User: What is the target, and where does the binder sit on it?

Target sequence: MYKLKVPNDIAELIRNMHPYLKKKVRASLQTILSDPYSGKALKDELADLRSFRVGRFRVIYRISDQKLIEIVAIGPRENIYEETFRLLKRK

Starting binder: HNEDEKEELKKGIEKFLRFLKRKLKSFDPEMRKKVRKLIKIFEEGKLSEEEKEKVFIKAQFDLLRYLNKARIKNGPGYVIFDGLEWIDQ

This is the structural model for those sequences.
């Protein structure tokens, strides 16, 4: 059974999110936990990440050892690739 | 059932406003100013129900982008969850 690793600020926002969006995010996370490879594998600099489509949103995640799904970023399609790349390059 | 959806939206907006007020000091100065304006718009009560929903959804998108950028700069803490019950807490 996979566990979910979530950034603190993202978790807090999800808990306070618009009900319609929250239902979609919850359903998406449930699908990812039950079928971790269902998201689209990303390429190049993002090759160890997967993207799950949630309407206008993407959930960017990594499948880690020890049955762990790490949420890297959630956000609108338009910005999420650049923001994810910048997150990964942070030192 | 339309009445149920409207009540859920109202409660969601109230919860979101409480969340914003709670986090106000943690935002950078520019974001704090924007958040104060958003809170004032909702509290003035001049928005139609359609306008409330649009503004609320846009605020969620804007905040997601802000939080991603903040994590780039400051690095995040994490929580590990078993299951999804935390979403409704």
């Amino acid at each position: 059974m996979y566990k979910l690793k979530v950034p603190n600020d993202i978790a807090e926002l999800i808990r306070n999110m618009h009900p319609y969006l929250k239902k979609k995010v919850r359903a998406s996370l449930q699908t990812i936990l039950s079928d971790p490879y269902s998201g689209k594998a990303l390429k190049d600099e993002l090759a160890d990440l997967r993207s799950f489509r949630v309407g206008r949103f993407r959930v960017i995640y990594r499948i880690s050892d020890q049955k762990l799904i790490e949420i890297v970023a959630i956000g609108p399609r338009e910005n999420i690739y650049e923001e994810t790349f910048r997150l990964l390059k942070r030192k | 059932h339309n009445e149920d959806e409207k009540e859920e939206l109202k409660k969601g907006i109230e919860k979101f406003l409480r969340f914003l007020k709670r986090k106000l000091k943690s935002f950078d100065p520019e974001m704090r100013k924007k958040v104060r304006k958003l809170i004032k718009i909702f509290e003035e009560g001049k928005l139609s129900e359609e306008e409330k929903e649009k503004v609320f959804i846009k605020a969620q998108f804007d905040l997601l982008r802000y939080l991603n950028k903040a994590r780039i700069k400051n690095g995040p803490g994490y929580v590990i969850f078993d299951g999804l019950e935390w979403i409704d807490q």

Reply: The target is a bacterial cytotoxin, or possibly one domain of it. Its site spans an exposed strand around Val6, a largely helical stretch from Asn8 to Leu33, and the region from Val72 to Arg90. The 89-residue minibinder covers this with its first and third helices, a short strand and a tail loop. All structures and binding outcomes here are predictions, with no measured affinities behind them.

User: Call the best design so far the reference, and make each mutant from it. Does p.Leu67Phe strengthen or weaken the complex?

Reply: It strengthens the predicted complex and becomes the reference. On the binder's third helix, both leucine and phenylalanine lie against target Asp9 and Leu13. The partners are unchanged, so the larger ring may simply fill that space better.

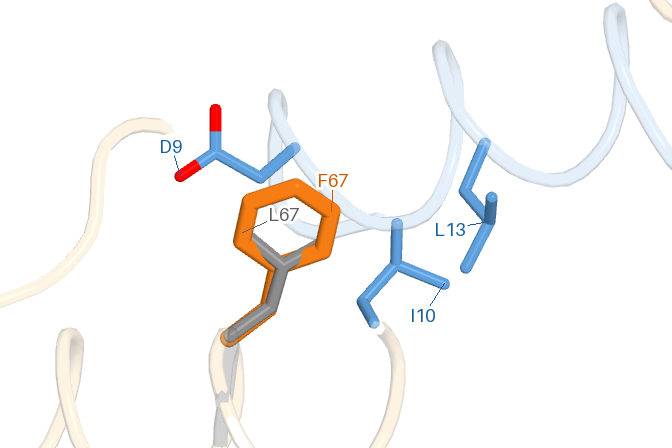
The p.Leu67Phe substitution beside target Asp9, Ile10 and Leu13, with the old side chain gray, the new one orange and target residues blue. Dashes in these pictures mark polar contacts in a single prediction; the discussion ignores those that don't recur across predictions.

User: In the model, do p.Asn68Lys and p.Lys73Asp together tighten or loosen the complex?

Reply: They loosen the modelled complex greatly, so both are dropped. Binder Asn68 hydrogen-bonds to target Glu83 and the backbone of target Ile74. Lysine forms a salt bridge with that glutamate but gives up the backbone bond, while binder position 73 loses its faint contact with target Arg90. A charge pair may be a poor trade for a precise hydrogen bond, though neither substitution is tested alone.

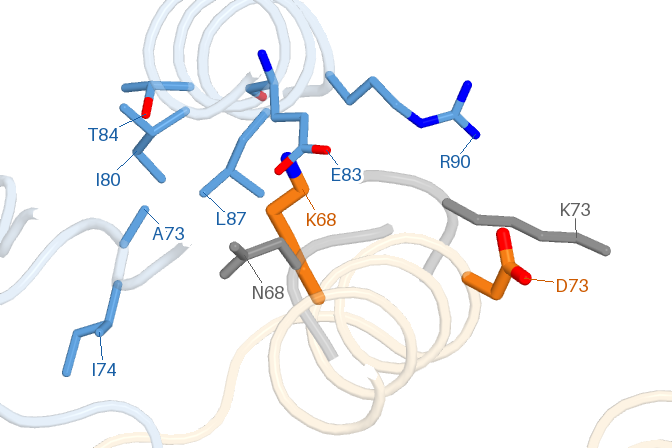
The p.Asn68Lys and p.Lys73Asp substitutions near target Ile74, Glu83 and Arg90.

User: So if I introduce p.Gln89Asp, does binding go down?

Reply: No, predicted binding holds steady, and the reference stays. The binder's last residue only grazes target Arg15 in either form, so the added charge seems to find no firm partner.

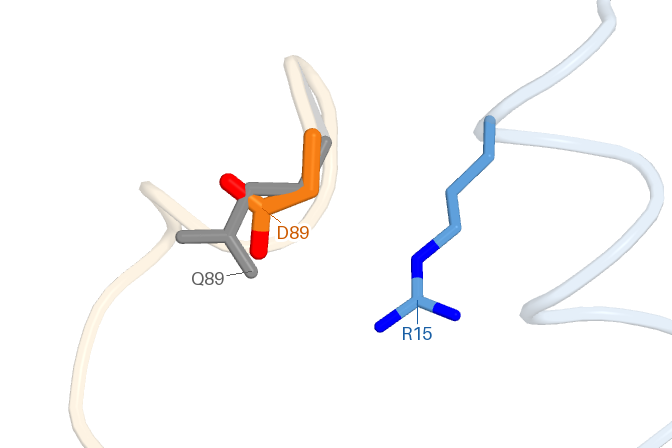
The p.Gln89Asp substitution beside target Arg15.

User: Does p.Glu5Phe strengthen or weaken the complex?

Reply: It does neither in the prediction and is not kept. Glu5, early in the binder's first helix, hardly reaches target Tyr20, whereas phenylalanine rests against it. An extra contact at the rim apparently need not pay.

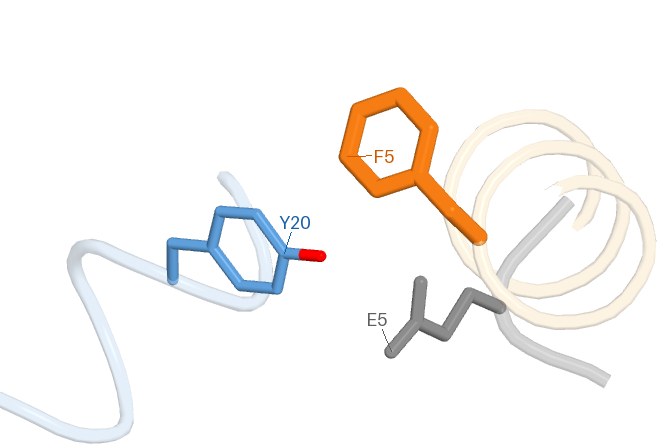
The p.Glu5Phe substitution beside target Tyr20.

User: Is the modelled complex tighter or looser with p.Trp86Ser?

Reply: It is predicted to be looser, so tryptophan stays. From the binder's tail, its ring covers target Val6, Ala11, Ile14 and Arg15. Serine keeps the backbone hydrogen bond to that arginine and adds another bond, but this probably cannot replace the buried nonpolar surface.

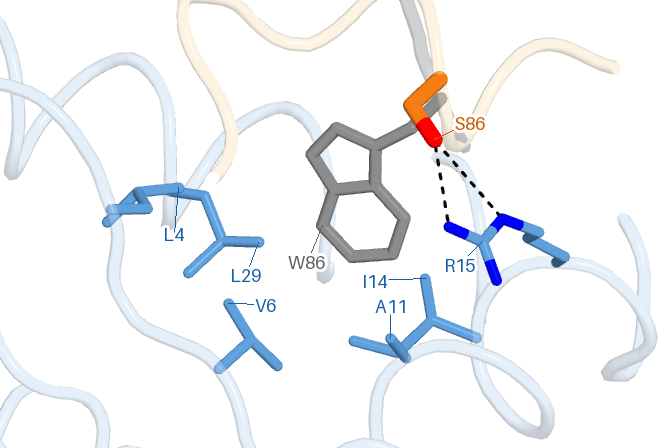
The p.Trp86Ser substitution among target Val6, Ala11, Ile14 and Arg15.

User: If I combine p.Phe16Asp and p.Phe67Leu, does binding go down?

Reply: Yes, predicted binding drops sharply, and the pair is discarded. In the binder's first helix, Phe16 only brushes target Leu13 and Asn16, while aspartate hydrogen-bonds to target His18. Leucine at 67 now has no lasting target contact. Undoing the earlier gain probably hurts, and a charge at 16 may also disturb how the helices sit.

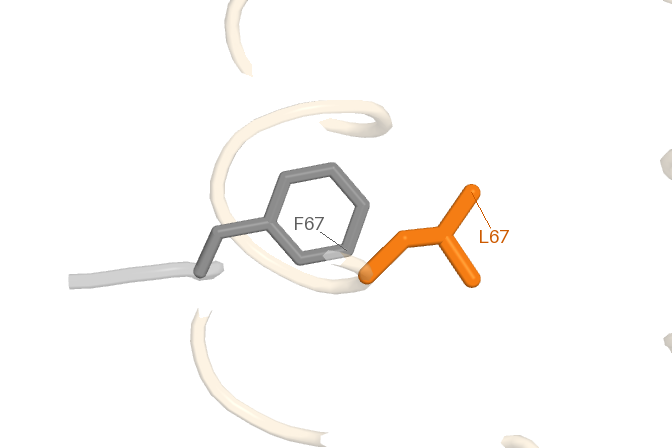
The p.Phe67Leu substitution, with the old binder laid onto the new pose and no target residue close enough to draw.

User: Do p.Glu53Ser and p.Phe56Met strengthen or weaken the complex?

Reply: They strengthen it in the model, and both join the reference. On the binder's third helix, Glu53 scarcely meets target His18, but serine hydrogen-bonds to it, and methionine preserves the packing that Phe56 has there. Binder Gln60 also gains bonds to the backbone of target Asn16 and His18. The smaller pair may let the helix settle against this loop, though the credit cannot be divided.

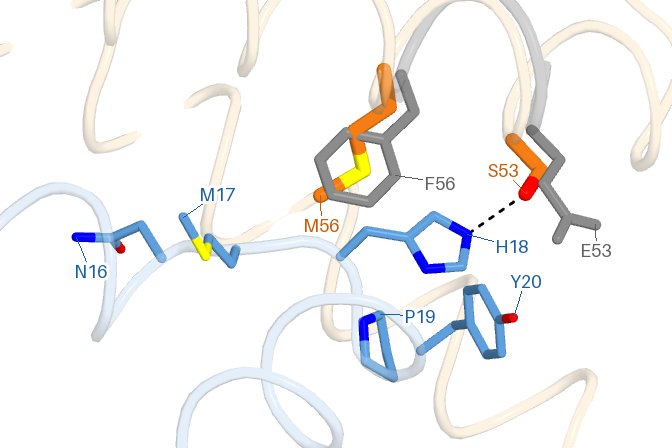
The p.Glu53Ser and p.Phe56Met substitutions around target Met17, His18 and Tyr20.

User: Do p.Leu64Ile and p.Asp88Arg tighten or loosen it?

Reply: They loosen the computed complex and are left out. Binder Leu64 touches target Leu13, Met17, Ile74 and Gly75, whereas isoleucine reaches only Leu13 and Ile74. In the tail, arginine removes binder Asp88's salt bridge with target Arg26 and brings positive charge to a basic patch. Either change could account for the loss.

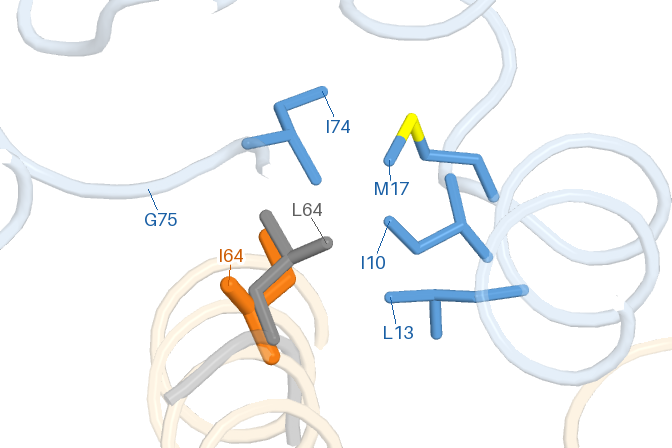
The p.Leu64Ile substitution among target Leu13, Met17, Ile74 and Gly75.

User: So if I introduce p.Leu63Val, does binding go down?

Reply: Yes, predicted binding falls a long way, so leucine remains. Both side chains contact target Leu13, and neighboring binder Leu64 loses target Met17, which hardly explains so large an effect. Valine's shorter reach and lower preference for helices may contribute.

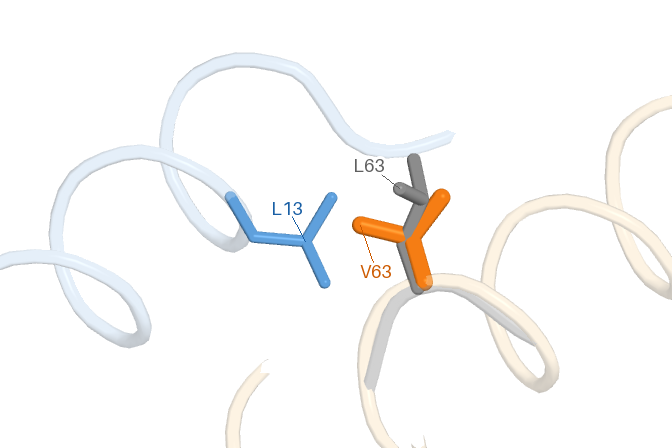
The p.Leu63Val substitution beside target Leu13.

User: Is the complex stronger or weaker with p.Leu63Pro and p.Phe81Gly?

Reply: Much weaker in the prediction, and neither is kept. Proline loses the contact with target Leu13 and probably distorts the third helix. In the binder's strand, glycine retains backbone pairing with target Leu4 but has no ring to lay on target Val6 and Ala11. Both are plausible causes.

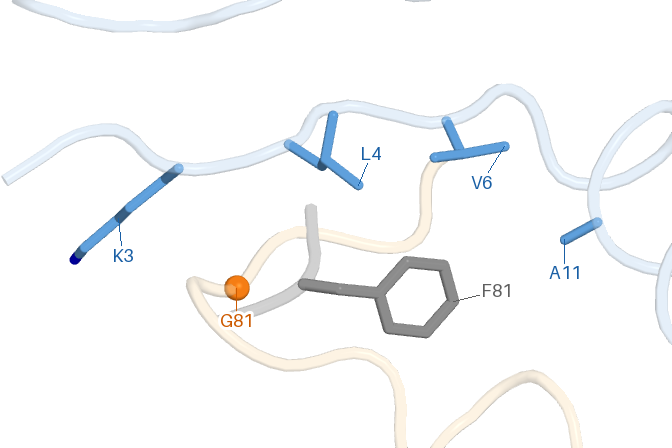
The p.Phe81Gly substitution near target Leu4, Val6 and Ala11.

User: In the model, do p.Tyr78Ser and p.Ile80Val tighten or loosen the complex?

Reply: Neither; the modelled complex is about as tight, and the reference stands. Serine keeps tyrosine's contact with target Lys5 but loses Val6 and Pro7, while valine, like isoleucine, meets target Lys3 and Lys5. These strand positions may rely more on the neighboring backbone pairing than on side-chain size.

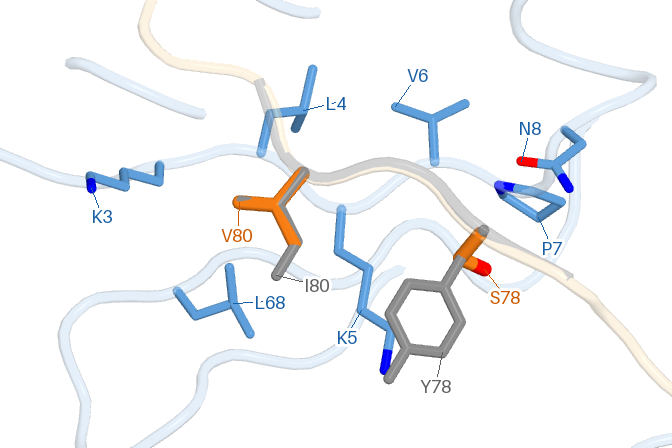
The p.Tyr78Ser and p.Ile80Val substitutions along target Lys3, Lys5, Val6 and Pro7.

User: Does binding drop with p.Leu84Val?

Reply: No, computed binding stays level, and the mutant is set aside. This tail residue still touches target Leu29 and Gln30, and trades target Leu33 for Arg26. A smaller hydrophobic group appears sufficient here.

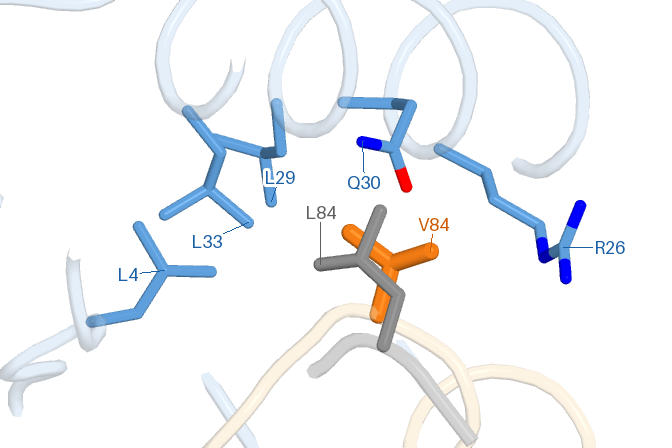
The p.Leu84Val substitution near target Arg26, Leu29, Gln30 and Leu33.

User: Do p.Phe19Arg and p.Arg71Trp strengthen or weaken the complex?

Reply: They weaken the predicted complex and are not carried forward. Arginine at binder position 19 gains a salt bridge with target Glu12 but loses phenylalanine's contact with target Leu13. Tryptophan at 71 stays against target Pro7 but lacks arginine's hydrogen bond to the backbone of target Val72. Either loss may outweigh the new charge pair.

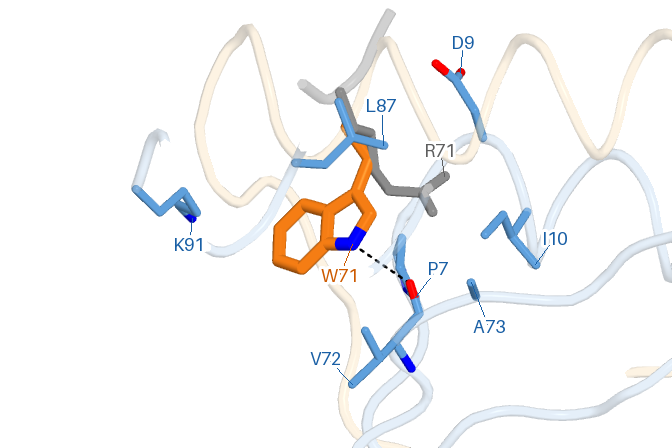
The p.Arg71Trp substitution near target Pro7, Asp9 and Val72.

User: Does p.Trp86Met tighten or loosen it?

Reply: It loosens the modelled complex, so tryptophan is retained. Methionine merely skims target Arg15 and leaves target Val6, Ala11 and Ile14 behind. Together with the serine mutant, this suggests that the patch needs a broad ring, and that being hydrophobic is not enough.

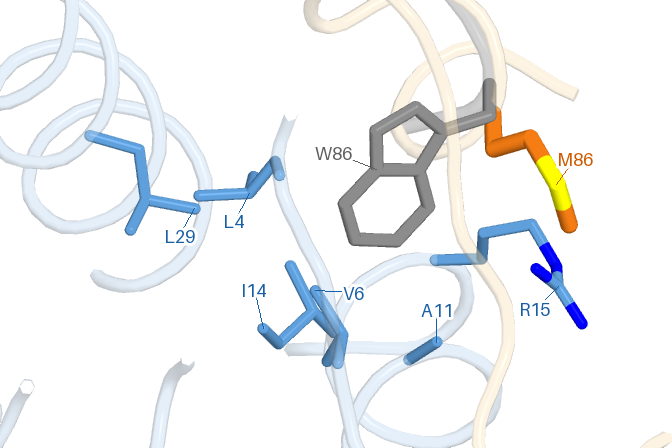
The p.Trp86Met substitution among target Val6, Ala11, Ile14 and Arg15.

User: If I introduce p.Phe16Asp with p.Lys23Tyr, does binding go down?

Reply: Yes, predicted binding drops steeply, and the reference is unchanged. Aspartate again swaps phenylalanine's light contacts for target His18, while tyrosine still touches target Glu12 but cannot form lysine's salt bridge. Both mutants carrying Asp16 fare very badly, which casts suspicion on it, although it never appears alone.

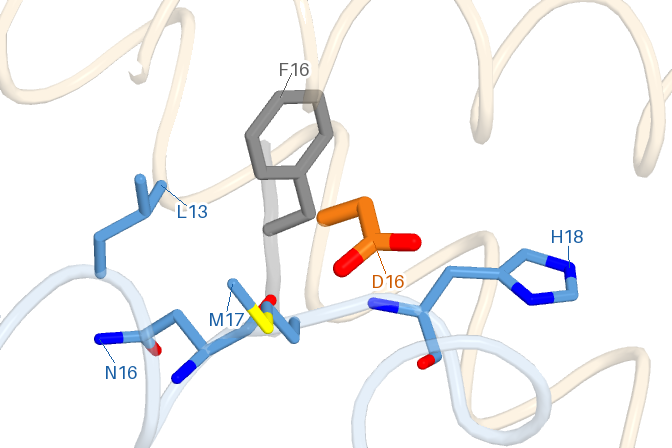
The p.Phe16Asp substitution near target Leu13, Asn16 and His18.

User: Do p.Met56Phe and p.Ile72Glu make the complex stronger or weaker?

Reply: Neither, by prediction, so they are not adopted. Phenylalanine keeps methionine's contact with target His18 and adds Met17, while glutamate lies against target Arg86 and Leu87 as isoleucine does. Binder Gln60 loses its bonds to the target backbone at no evident net cost. This hints that Ser53 matters more than Met56 in the earlier gain, unless the present substitutions offset each other.

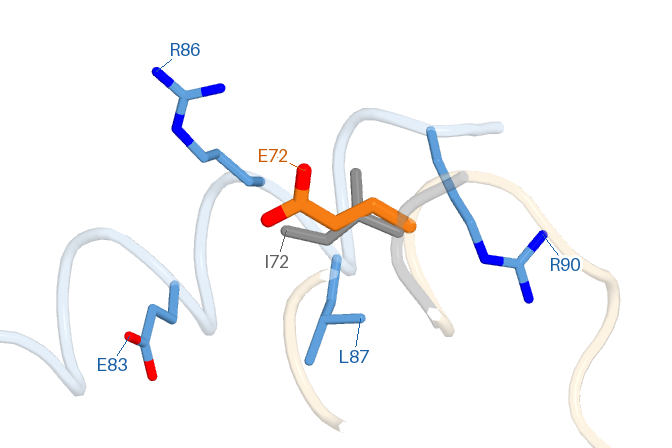
The p.Ile72Glu substitution near target Arg86, Leu87 and Arg90.

User: In the model, does p.Ile87Val tighten or loosen the complex?

Reply: Neither; modelled binding is much the same, and isoleucine stays. Valine loses target Arg26 but still reaches target Ile14 and Lys22, which seems enough for this part of the tail.

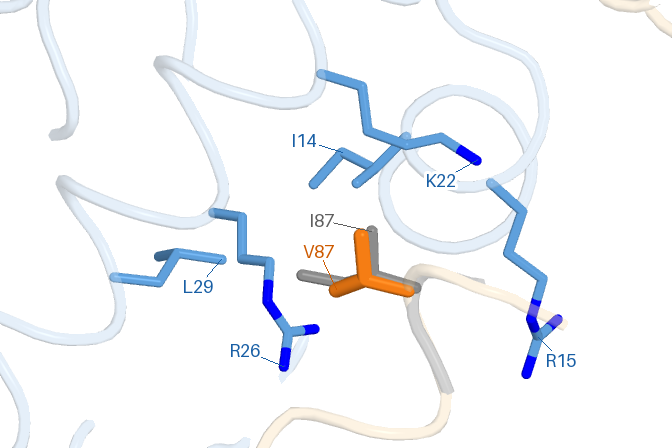
The p.Ile87Val substitution near target Ile14, Lys22 and Arg26.

User: So if I introduce p.Gln60Asn, does binding go down?

Reply: No, predicted binding goes up, and this mutant becomes the reference. Asparagine keeps the contact with target Met17 and the bond to the backbone of target His18, gives up the bond to target Asn16, and gains packing against target Leu21. Binder Met56 also reaches target Met17. The shorter amide may seat the third helix more snugly.

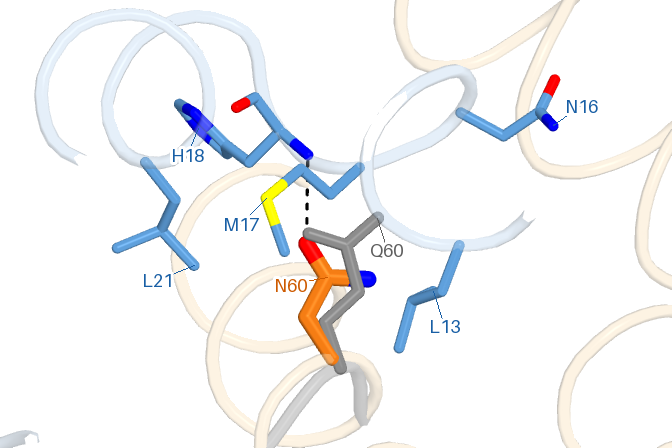
The p.Gln60Asn substitution among target Asn16, Met17, His18 and Leu21.

User: Does p.Val79Gln strengthen or weaken the complex?

Reply: It does neither in the model, so valine stays. A backbone hydrogen bond to target Asn8 disappears, but the strand's pairing with target Val6 survives. That pairing uses only main-chain atoms, which may explain the tolerance.

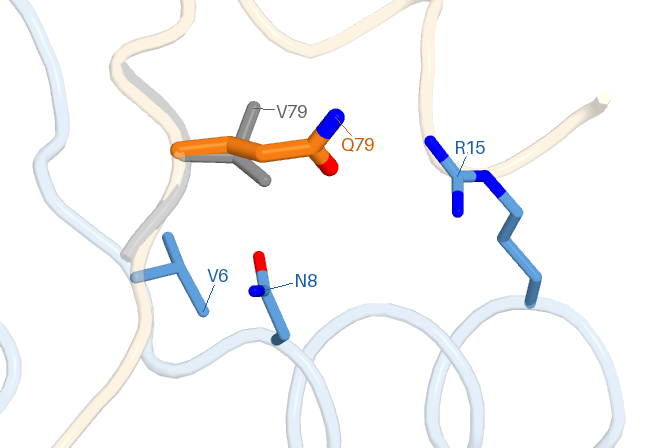
The p.Val79Gln substitution near target Val6, Asn8 and Arg15.

User: Which design comes out best overall?

Reply: The one carrying p.Glu53Ser, p.Phe56Met, p.Gln60Asn and p.Leu67Phe, all on the third helix. Its predicted binding is far better than the start's, and its interface is modelled with confidence.

Final binder: HNEDEKEELKKGIEKFLRFLKRKLKSFDPEMRKKVRKLIKIFEEGKLSEEEKSKVMIKANFDLLRYFNKARIKNGPGYVIFDGLEWIDQ

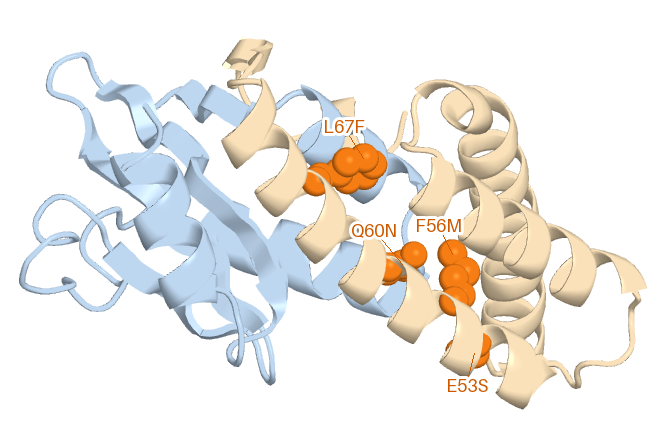
The whole final complex, with the target pale blue, the binder pale orange and side chains that differ from the start as orange spheres.

User: What does this target want from a binder?

Reply: The predictions favor a closely fitted third helix, with hydrophobic Leu63, Leu64 and Phe67 around target Leu13. Short polar side chains flank them: binder Ser53 and Asn60 bond to target His18, and binder Asn68 to target Ile74 and Glu83. They also favor a large aromatic ring at binder position 86, over target Val6, Ala11 and Ile14, beside a strand paired with the target's backbone. Paired substitutions suggest, less firmly, keeping the binder's phenylalanines at 16, 19 and 81, Arg71 for its bond to the target backbone, and Lys23 and Asp88 for their salt bridges. The support for Ser53, Leu64 and Asn68 is similarly indirect.

Binder positions 5, 56, 72, 78, 79, 80, 84, 87 and 89 tolerate the substitutions tried. The predictions argue against valine or proline at 63, losing the ring at 86, probably an acidic residue at 16, and trading close packing or a bond to the target backbone for a new salt bridge.